Scientist: The target is a putative acetyltransferase from Bacillaceae: MMFKFEIEPGLALKPLELGDANALYEMIDKSREHLRTYLHFVDMTKSAADTKAFVEQSVRSNAEQNTFVAVILVDDQMAGLVGYNQINWTNKNAEIGYWLGAPFVRKGVMTKATRVLIDYGFNHFGLNRIELRAAKENLASRGVAEKLNFVYEGTKRQCEWVNEV

The starting design is an 80-residue minibinder: MNYLDFAVDDDDIDEELLKKAREIAKKTGSLDLTFRIRSRKEFEEAVKRGIYNVKYIFFDKNGYVYIFDRNGKLLDVRKR

Predicted complex (target, then binder):
């Protein structure tokens, strides 16, 4: 069963599906320089086959309720992803994450899309707490969190290795 | 492989500032991560004032389309 969250004309979310793999790879490939600074999966995505494997794994993980990965659609085009990277059903905690492809940035799309998923998480999943992490230097991602009234809890130093320098 | 992480360029921050911050991050490769949360209690208070017009649209394999409001109320059923 498939569904679509219509946010406004020309902006929607839908669950990730097996048929999205080619469009997702194309958006990653177009957006490598934009994405790679903070997203280490970008350099590991070497071909469409890598993206197909991710999509297959994510669809299974969504079905098992370990994740909830959704596609952002702008005028019915694959624009990026938003979702819960991990759902802890015992404590009702989840980590939300997102990215936009380079053609769709700086248009308010991510703030609108993420707001819907926050609502879905609290209202339909019954979450108690939604967490968001962003690199200290990722001012854009932090800006989305601030606009969405996320409350700062702390900074973990040297928490993630994105590339070898 | 996790495709959901926290690099979004989707706000009104000055592009030159974004570029400078990105160059600092590239230089180190080892990221400090800020952590933020939303809690259910605070969300429920916001919903009392709150405004969502999101519709949940299901497409079944038999060609039917089901339209729900954000509270799960069925609004419409259509044959596609």
């Amino acid at each position: 069963m498939m569904f679509k969250f219509e946010i406004e004309p020309g902006l929607a979310l839908k669950p990730l599906e097996l048929g999205d793999a080619n469009a997702l790879y194309e958006m990653i490939d177009k957006s490598r320089e934009h994405l790679r600074t903070y997203l280490h999966f970008v350099d590991m995505t070497k071909s469409a086959a890598d993206t197909k494997a991710f999509v297959e794994q994510s669809v299974r993980s969504n079905a098992e309720q370990n994740t909830f990965v959704a596609v952002i659609l702008v005028d019915d085009q694959m624009a990026g992803l938003v979702g819960y990277n991990q759902i802890n059903w015992t404590n009702k905690n989840a980590e939300i994450g997102y990215w936009l492809g380079a053609p769709f940035v700086r248009k308010g799309v991510m703030t609108k899309a993420t707001r819907v998923l926050i609502d879905y998480g609290f209202n339909h999943f019954g979450l108690n707490r939604i967490e968001l992490r962003a690199a200290k230097e990722n001012l854009a991602s932090r800006g989305v969190a601030e606009k969405l009234n996320f409350v700062y809890e702390g900074t973990k130093r040297q928490c993630e290795w994105v590339n070898e320098v | 492989m996790n495709y959901l992480d926290f690099a979004v360029d989707d706000d009104d921050i000055d592009e030159e500032l974004l570029k400078k911050a990105r160059e600092i991050a590239k230089k180190t490769g080892s990221l400090d991560l800020t952590f933020r949360i939303r809690s259910r209690k605070e969300f429920e208070e916001a919903v009392k004032r709150g405004i969502y017009n999101v519709k949940y649209i299901f497409f079944d394999k038999n060609g039917y389309v089901y339209i729900f409001d954000r509270n799960g109320k069925l609004l419409d059923v259509r044959k596609r």

Where do they meet?

Colleague: The binder's opening loop lies against target Phe41, Gly97 and Arg133. Its first strand pairs with target strands around Leu132 and Glu153, its second helix meets target Asp119 and Phe122, and its second strand follows the target's amino terminus. Every structure and binding outcome here is computed, not measured. Substitutions belong to the binder, their contact partners to the target, and each mutant is compared with the template, the best design so far.

Scientist: Say whether p.Leu31Lys + p.Phe43Arg + p.Asn71Glu raises binding.

Colleague: It doesn't; predicted binding falls sharply. Leu31 rests against Tyr38, Ala135 and Val162, and Phe43 against Asp119 and Phe122. Charges may suit these packing sites poorly, but the mutant has no reliable pose to inspect.

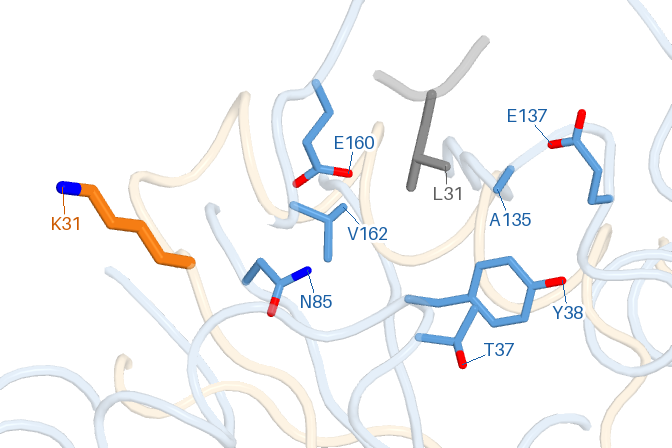
p.Leu31Lys overlaid on the template's pose, with the old side chain gray, the new orange, and target residues including Tyr38 and Val162 blue. These views use one predicted model apiece and draw its polar contacts as dashes; a bond that most other predictions lack is treated as absent in the text.

Scientist: Tell me whether p.Glu15Asp + p.Ile24Glu + p.Asn71Asp affects binding.

Colleague: It seems to: predicted binding weakens. Shortening Glu15 could strain its salt bridge with Arg106, and replacing Ile24 puts an acid beside Glu137. Both are inferences, since the mutant's placement is uncertain.

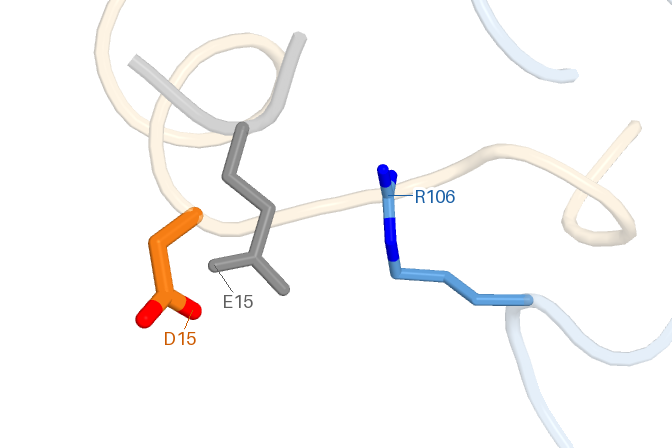
p.Glu15Asp overlaid on the template's pose, with target Arg106.

Scientist: If we swap in p.Phe6Tyr + p.Phe43Tyr + p.Asn71Thr, does the binder hold on differently?

Colleague: Yes, it is predicted to hold on better, and becomes the template. Tyr43 keeps the ring against Phe122 and adds a hydrogen bond to Asp119, a plausible benefit of its hydroxyl. Residue 6 moves from around Gly97 to Tyr38, and Thr71 has no steady partner. No substitution earns the credit alone.

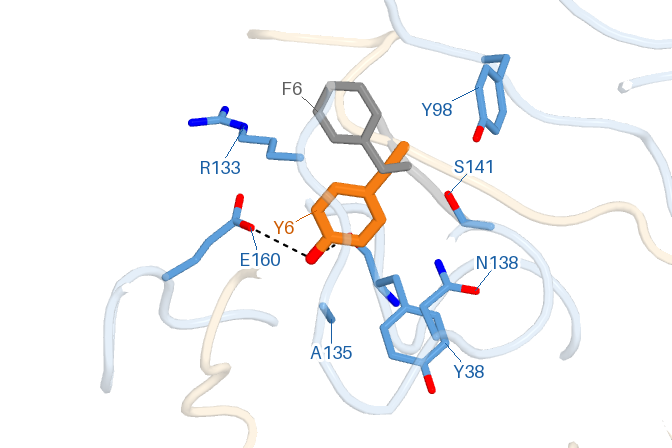
p.Phe6Tyr with target Tyr38, Arg133 and Glu160.

Scientist: Is it true that p.Arg22His + p.Tyr43Val + p.Val54Met binds more poorly than the template?

Colleague: Yes, according to the prediction. Val43 still touches Phe122 but cannot supply the hydroxyl for Asp119, which may matter. His22 keeps Thr37 but loses Tyr38, while residue 54 shifts from Val116 to Phe122 and Asn123.

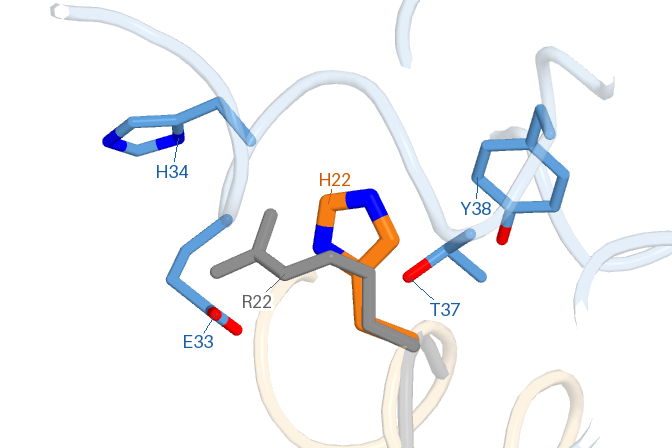
p.Arg22His with target Thr37 and Tyr38.

Scientist: Is p.Tyr6Arg + p.Asp10Leu + p.Leu31Ile bad news for binding?

Colleague: Yes, modelled binding suffers. Positions 6 and 31 both lose Tyr38. Arg6 gains a salt bridge to Glu160 but sits near positive Arg133, possibly offsetting it. Leu10 trades a salt bridge with Lys147 for contact with His34 and Val105.

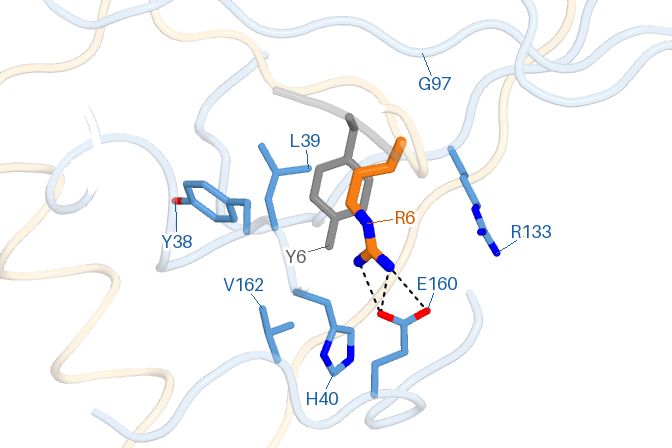
p.Tyr6Arg with target Tyr38, Arg133 and Glu160.

Scientist: Say whether p.Asn2Leu + p.Val8Thr + p.Phe58Tyr raises binding.

Colleague: It doesn't; it lowers predicted binding. Residue 2 moves from Asn85 to Val69, Thr8 now only grazes Ala140, and Tyr58 loses target Met1 and Phe3. The added hydroxyls may disfavor these nonpolar contacts.

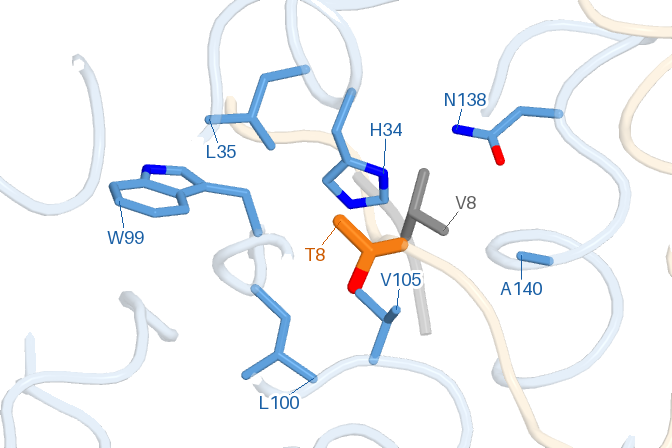
p.Val8Thr with target Asn138 and Ala140.

Scientist: Tell me whether p.Asp10Phe + p.Arg38Leu affects binding.

Colleague: It seems to: predicted binding improves greatly, making this the template. Phe10 gives up the Lys147 salt bridge and nestles among His34, Leu35, Trp99, Leu100 and Val105, a largely hydrophobic pocket suited to a ring. Leu38 loses arginine's hydrogen bond to Leu148 but stays against Phe122 and Phe150. Filling the pocket is a likely explanation, though neither substitution is tested alone.

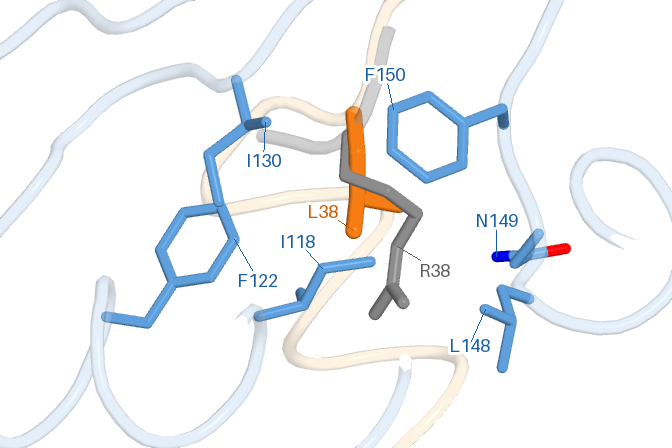
p.Arg38Leu with target Phe122, Leu148 and Phe150.

Scientist: With p.Ala25Leu + p.Gly29Tyr + p.Arg40Leu, does the binder hold on differently?

Colleague: Yes, its predicted hold is far weaker, with no dependable pose. Leucine cannot reproduce Arg40's side-chain hydrogen bonds to the backbone of Phe122 and Leu127. Gly29, paired with Val162, may also need a backbone shape that tyrosine resists.

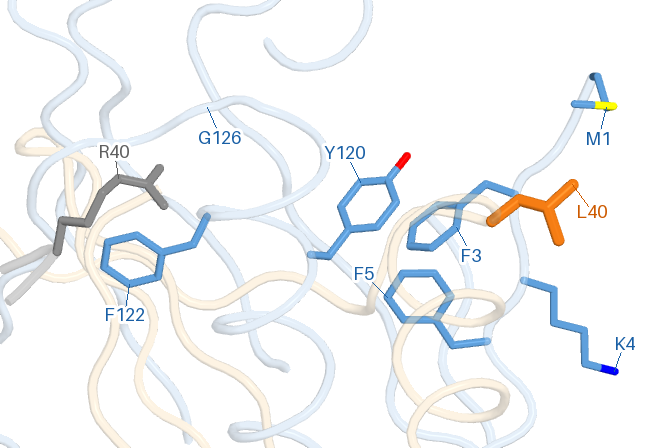
p.Arg40Leu overlaid on the template's pose, with target Tyr120, Phe122 and Gly126.

Scientist: Is it true that p.Asp11Asn + p.Leu18Asn + p.Glu45Arg binds more poorly?

Colleague: Yes, computed binding drops. Asp11 hydrogen-bonds to the backbone from Gly108 to Thr111, at a helix start, where negative charge is generally favorable. Neutral Asn11 loses those bonds. Asn18 loses leucine's contacts with Thr37 and Tyr38, while position 45 hardly participates either way.

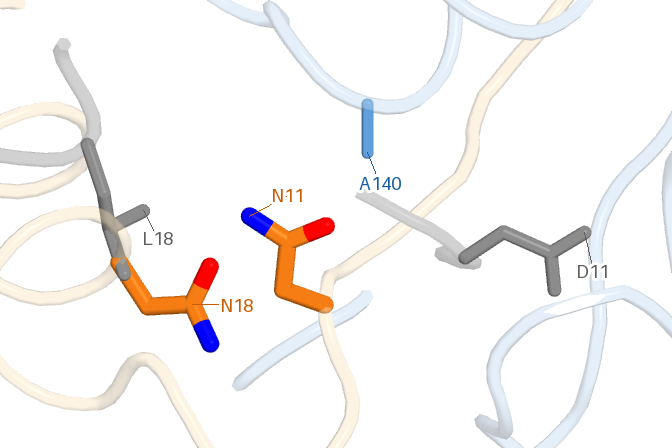
p.Asp11Asn + p.Leu18Asn with target Ala140, the template overlaid on the mutant's pose.

Scientist: Frankly, is p.Met1Leu + p.Glu42Lys + p.Arg49Met bad news?

Colleague: Yes, predicted binding suffers. Leu1 and Lys42 keep the same partners, but Met49 loses arginine's hydrogen bond to Asn149. That may contribute; the contacts explain little else.

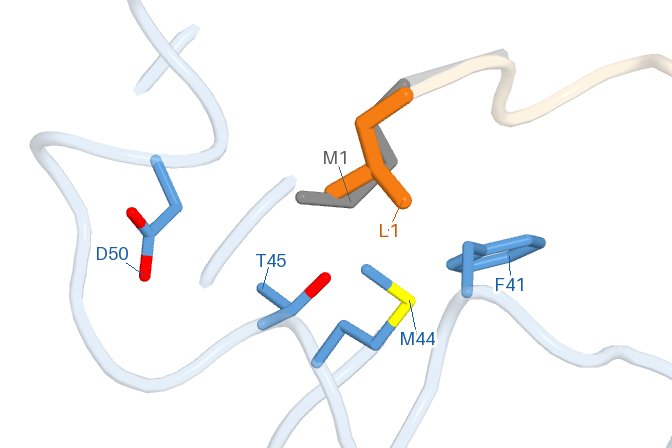
p.Met1Leu with target Phe41 and Met44.

Scientist: Say whether p.Asp5Pro + p.Ser30Tyr + p.Phe59Ile raises binding.

Colleague: It does in the prediction, and this becomes the template. Pro5 exchanges a salt bridge with Arg133 for nonpolar contact with Leu39 and Phe41, and may stiffen the loop. Tyr30 reaches Glu160 as well as Gln158 and Trp161, and Ile59 gains backbone pairing with Phe3 and Lys4. Any of these could help.

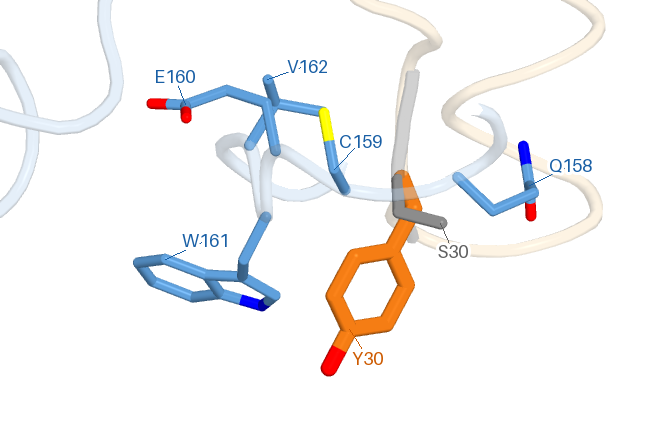
p.Ser30Tyr with target Gln158, Glu160 and Trp161.

Scientist: Tell me whether p.Leu4Glu + p.Phe35Met + p.Tyr56His affects binding.

Colleague: It seems to: modelled binding weakens greatly. Leu4 occupies a pocket lined by Val69, Leu81 and Tyr98, which Glu4 vacates, probably because burying charge is costly. Met35 loses Lys156, and His56 loses tyrosine's hydrogen bonds and its aromatic neighbors Phe5, Tyr120 and His124.

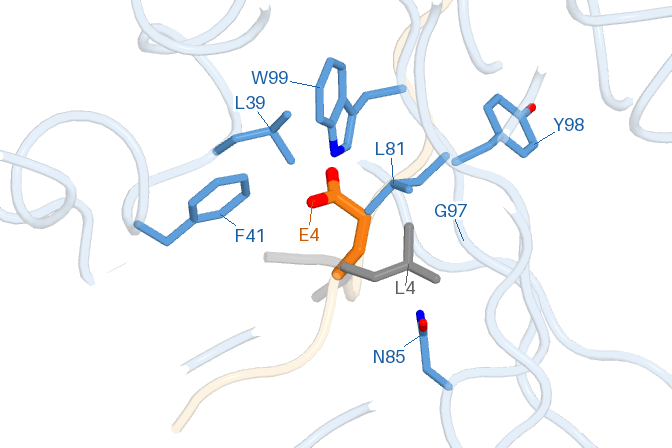
p.Leu4Glu with target Leu81, Asn85 and Tyr98.

Scientist: If we swap in p.Asp9Thr + p.Thr34Glu + p.Leu38Ile, does the hold change?

Colleague: Yes, it is expected to loosen. Thr9 leaves Val144 for partners including Tyr98 and Met110, Glu34 trades a hydrogen bond to Thr155 for a salt bridge with Arg142, and Ile38 keeps leucine's contacts. The cost may be indirect, as binder Phe10 loses Leu35, Trp99 and Leu100.

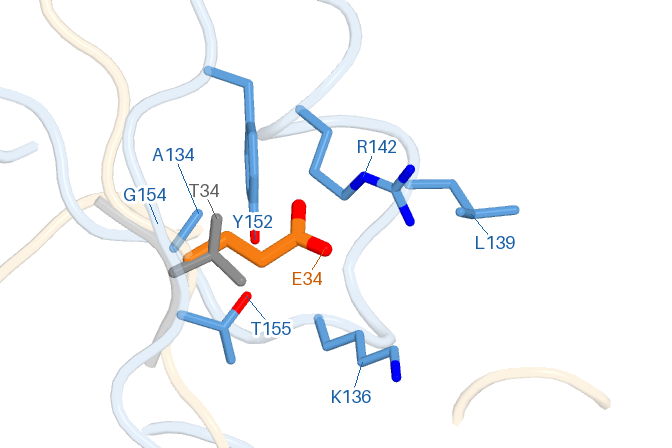
p.Thr34Glu with target Arg142, Tyr152 and Thr155.

Scientist: Is it true that p.Pro5Ala + p.Ile37Ser + p.Tyr56Met binds more poorly?

Colleague: Yes, far more poorly in the prediction. Ala5 no longer reaches Leu39 or Phe41, and Met56 retains only Tyr120, without hydrogen bonds. Ser37 replaces some of isoleucine's packing with hydrogen bonds to Arg129 and Glu153, apparently too little compensation.

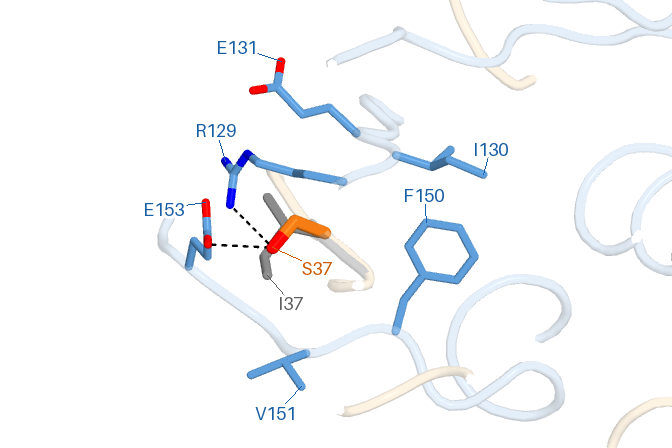
p.Ile37Ser with target Arg129, Glu131 and Glu153.

Scientist: Is p.Asp9Glu + p.Leu38Ala bad news for binding?

Colleague: Yes, predicted binding suffers badly. Alanine is probably too small to cover Phe122 and Phe150, and glutamate may be too long to preserve Asp9's bond to the Val144 backbone. Without a trustworthy pose, both remain guesses.

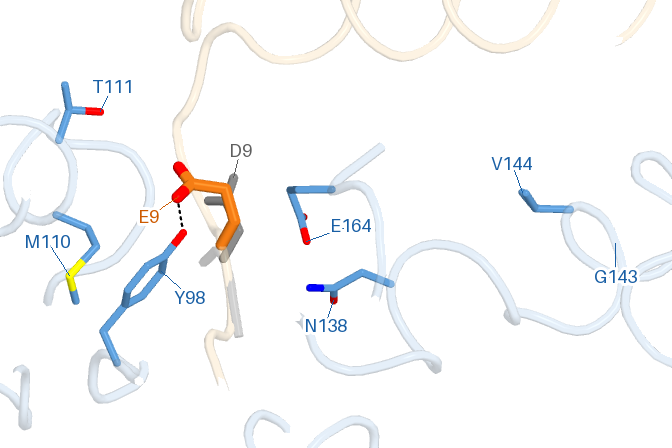
p.Asp9Glu with target Asn138 and Val144.

Scientist: Say whether p.Phe35His + p.Ile37Ser raises binding.

Colleague: It doesn't; computed binding falls. His35 keeps Arg133 and Lys156, while Ser37 hydrogen-bonds to Glu153 instead of packing against it. Backbone pairing survives, suggesting that nonpolar bulk against these long charged side chains matters too.

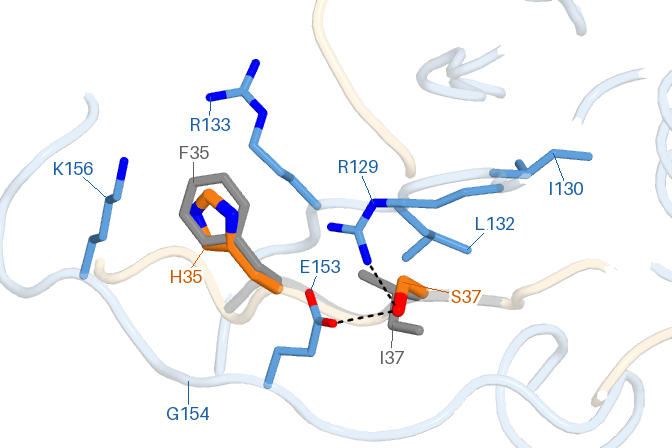
p.Phe35His + p.Ile37Ser with target Arg133, Glu153 and Lys156.

Scientist: Tell me whether p.Leu4Tyr + p.Pro5Asp + p.Asp11Phe affects binding.

Colleague: It seems to: predicted binding weakens. Tyr4 gains Phe54 but loses Leu81 and Tyr98. Asp5 recovers the Arg133 salt bridge at the expense of proline's packing. Phe11 loses the bonds to Gly108 through Thr111, again suggesting that this site prefers aspartate.

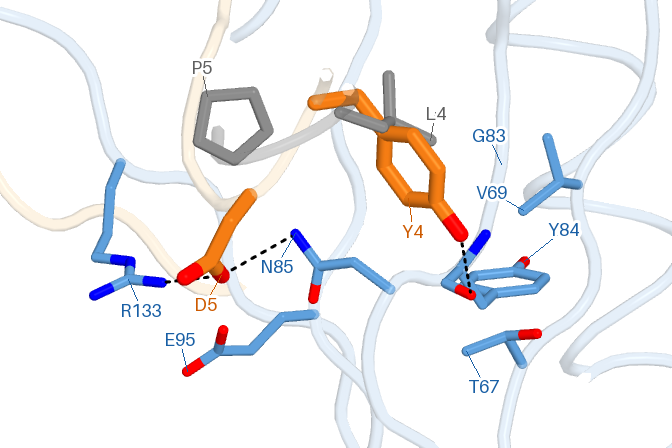
p.Leu4Tyr + p.Pro5Asp with target Val69, Asn85 and Arg133.

Scientist: Which design comes out best overall?

Colleague: The one carrying p.Asp5Pro + p.Phe6Tyr + p.Asp10Phe + p.Ser30Tyr + p.Arg38Leu + p.Phe43Tyr + p.Phe59Ile + p.Asn71Thr. It is predicted to bind far better than the start, with a confidently modelled interface.

Its sequence is: MNYLPYAVDFDDIDEELLKKAREIAKKTGYLDLTFRILSRKEYEEAVKRGIYNVKYIFIDKNGYVYIFDRTGKLLDVRKR

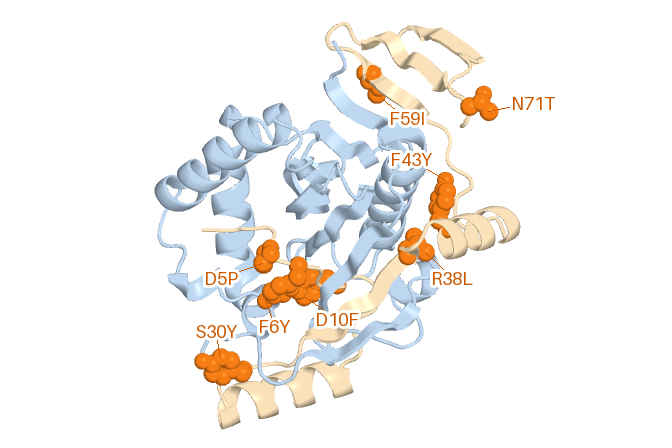
The final complex, with the target pale blue, the binder pale orange, and side chains changed from the start as orange spheres.

Scientist: What does this target want from a binder?

Colleague: Because substitutions come in groups, individual preferences are inferred. The predictions favor nonpolar anchors in the binder's opening loop: Leu4 against Val69 and Leu81, Pro5 against Leu39 and Phe41, and Phe10 in the Trp99 pocket. They also favor backbone pairing along binder residues 31 to 38, supported by hydrophobic side chains at 31, 35, 37 and 38.

Tyrosine suits binder positions 6, 43 and 56, where the ring packs and the hydroxyl finds target Glu160 or Asp119. Binder Asp9, Asp11 and Arg40 appear worth keeping for their bonds to the target's backbone. The predictions disfavor putting charge on the nonpolar anchors, shrinking them, or giving up their packing for a new salt bridge or hydrogen bond.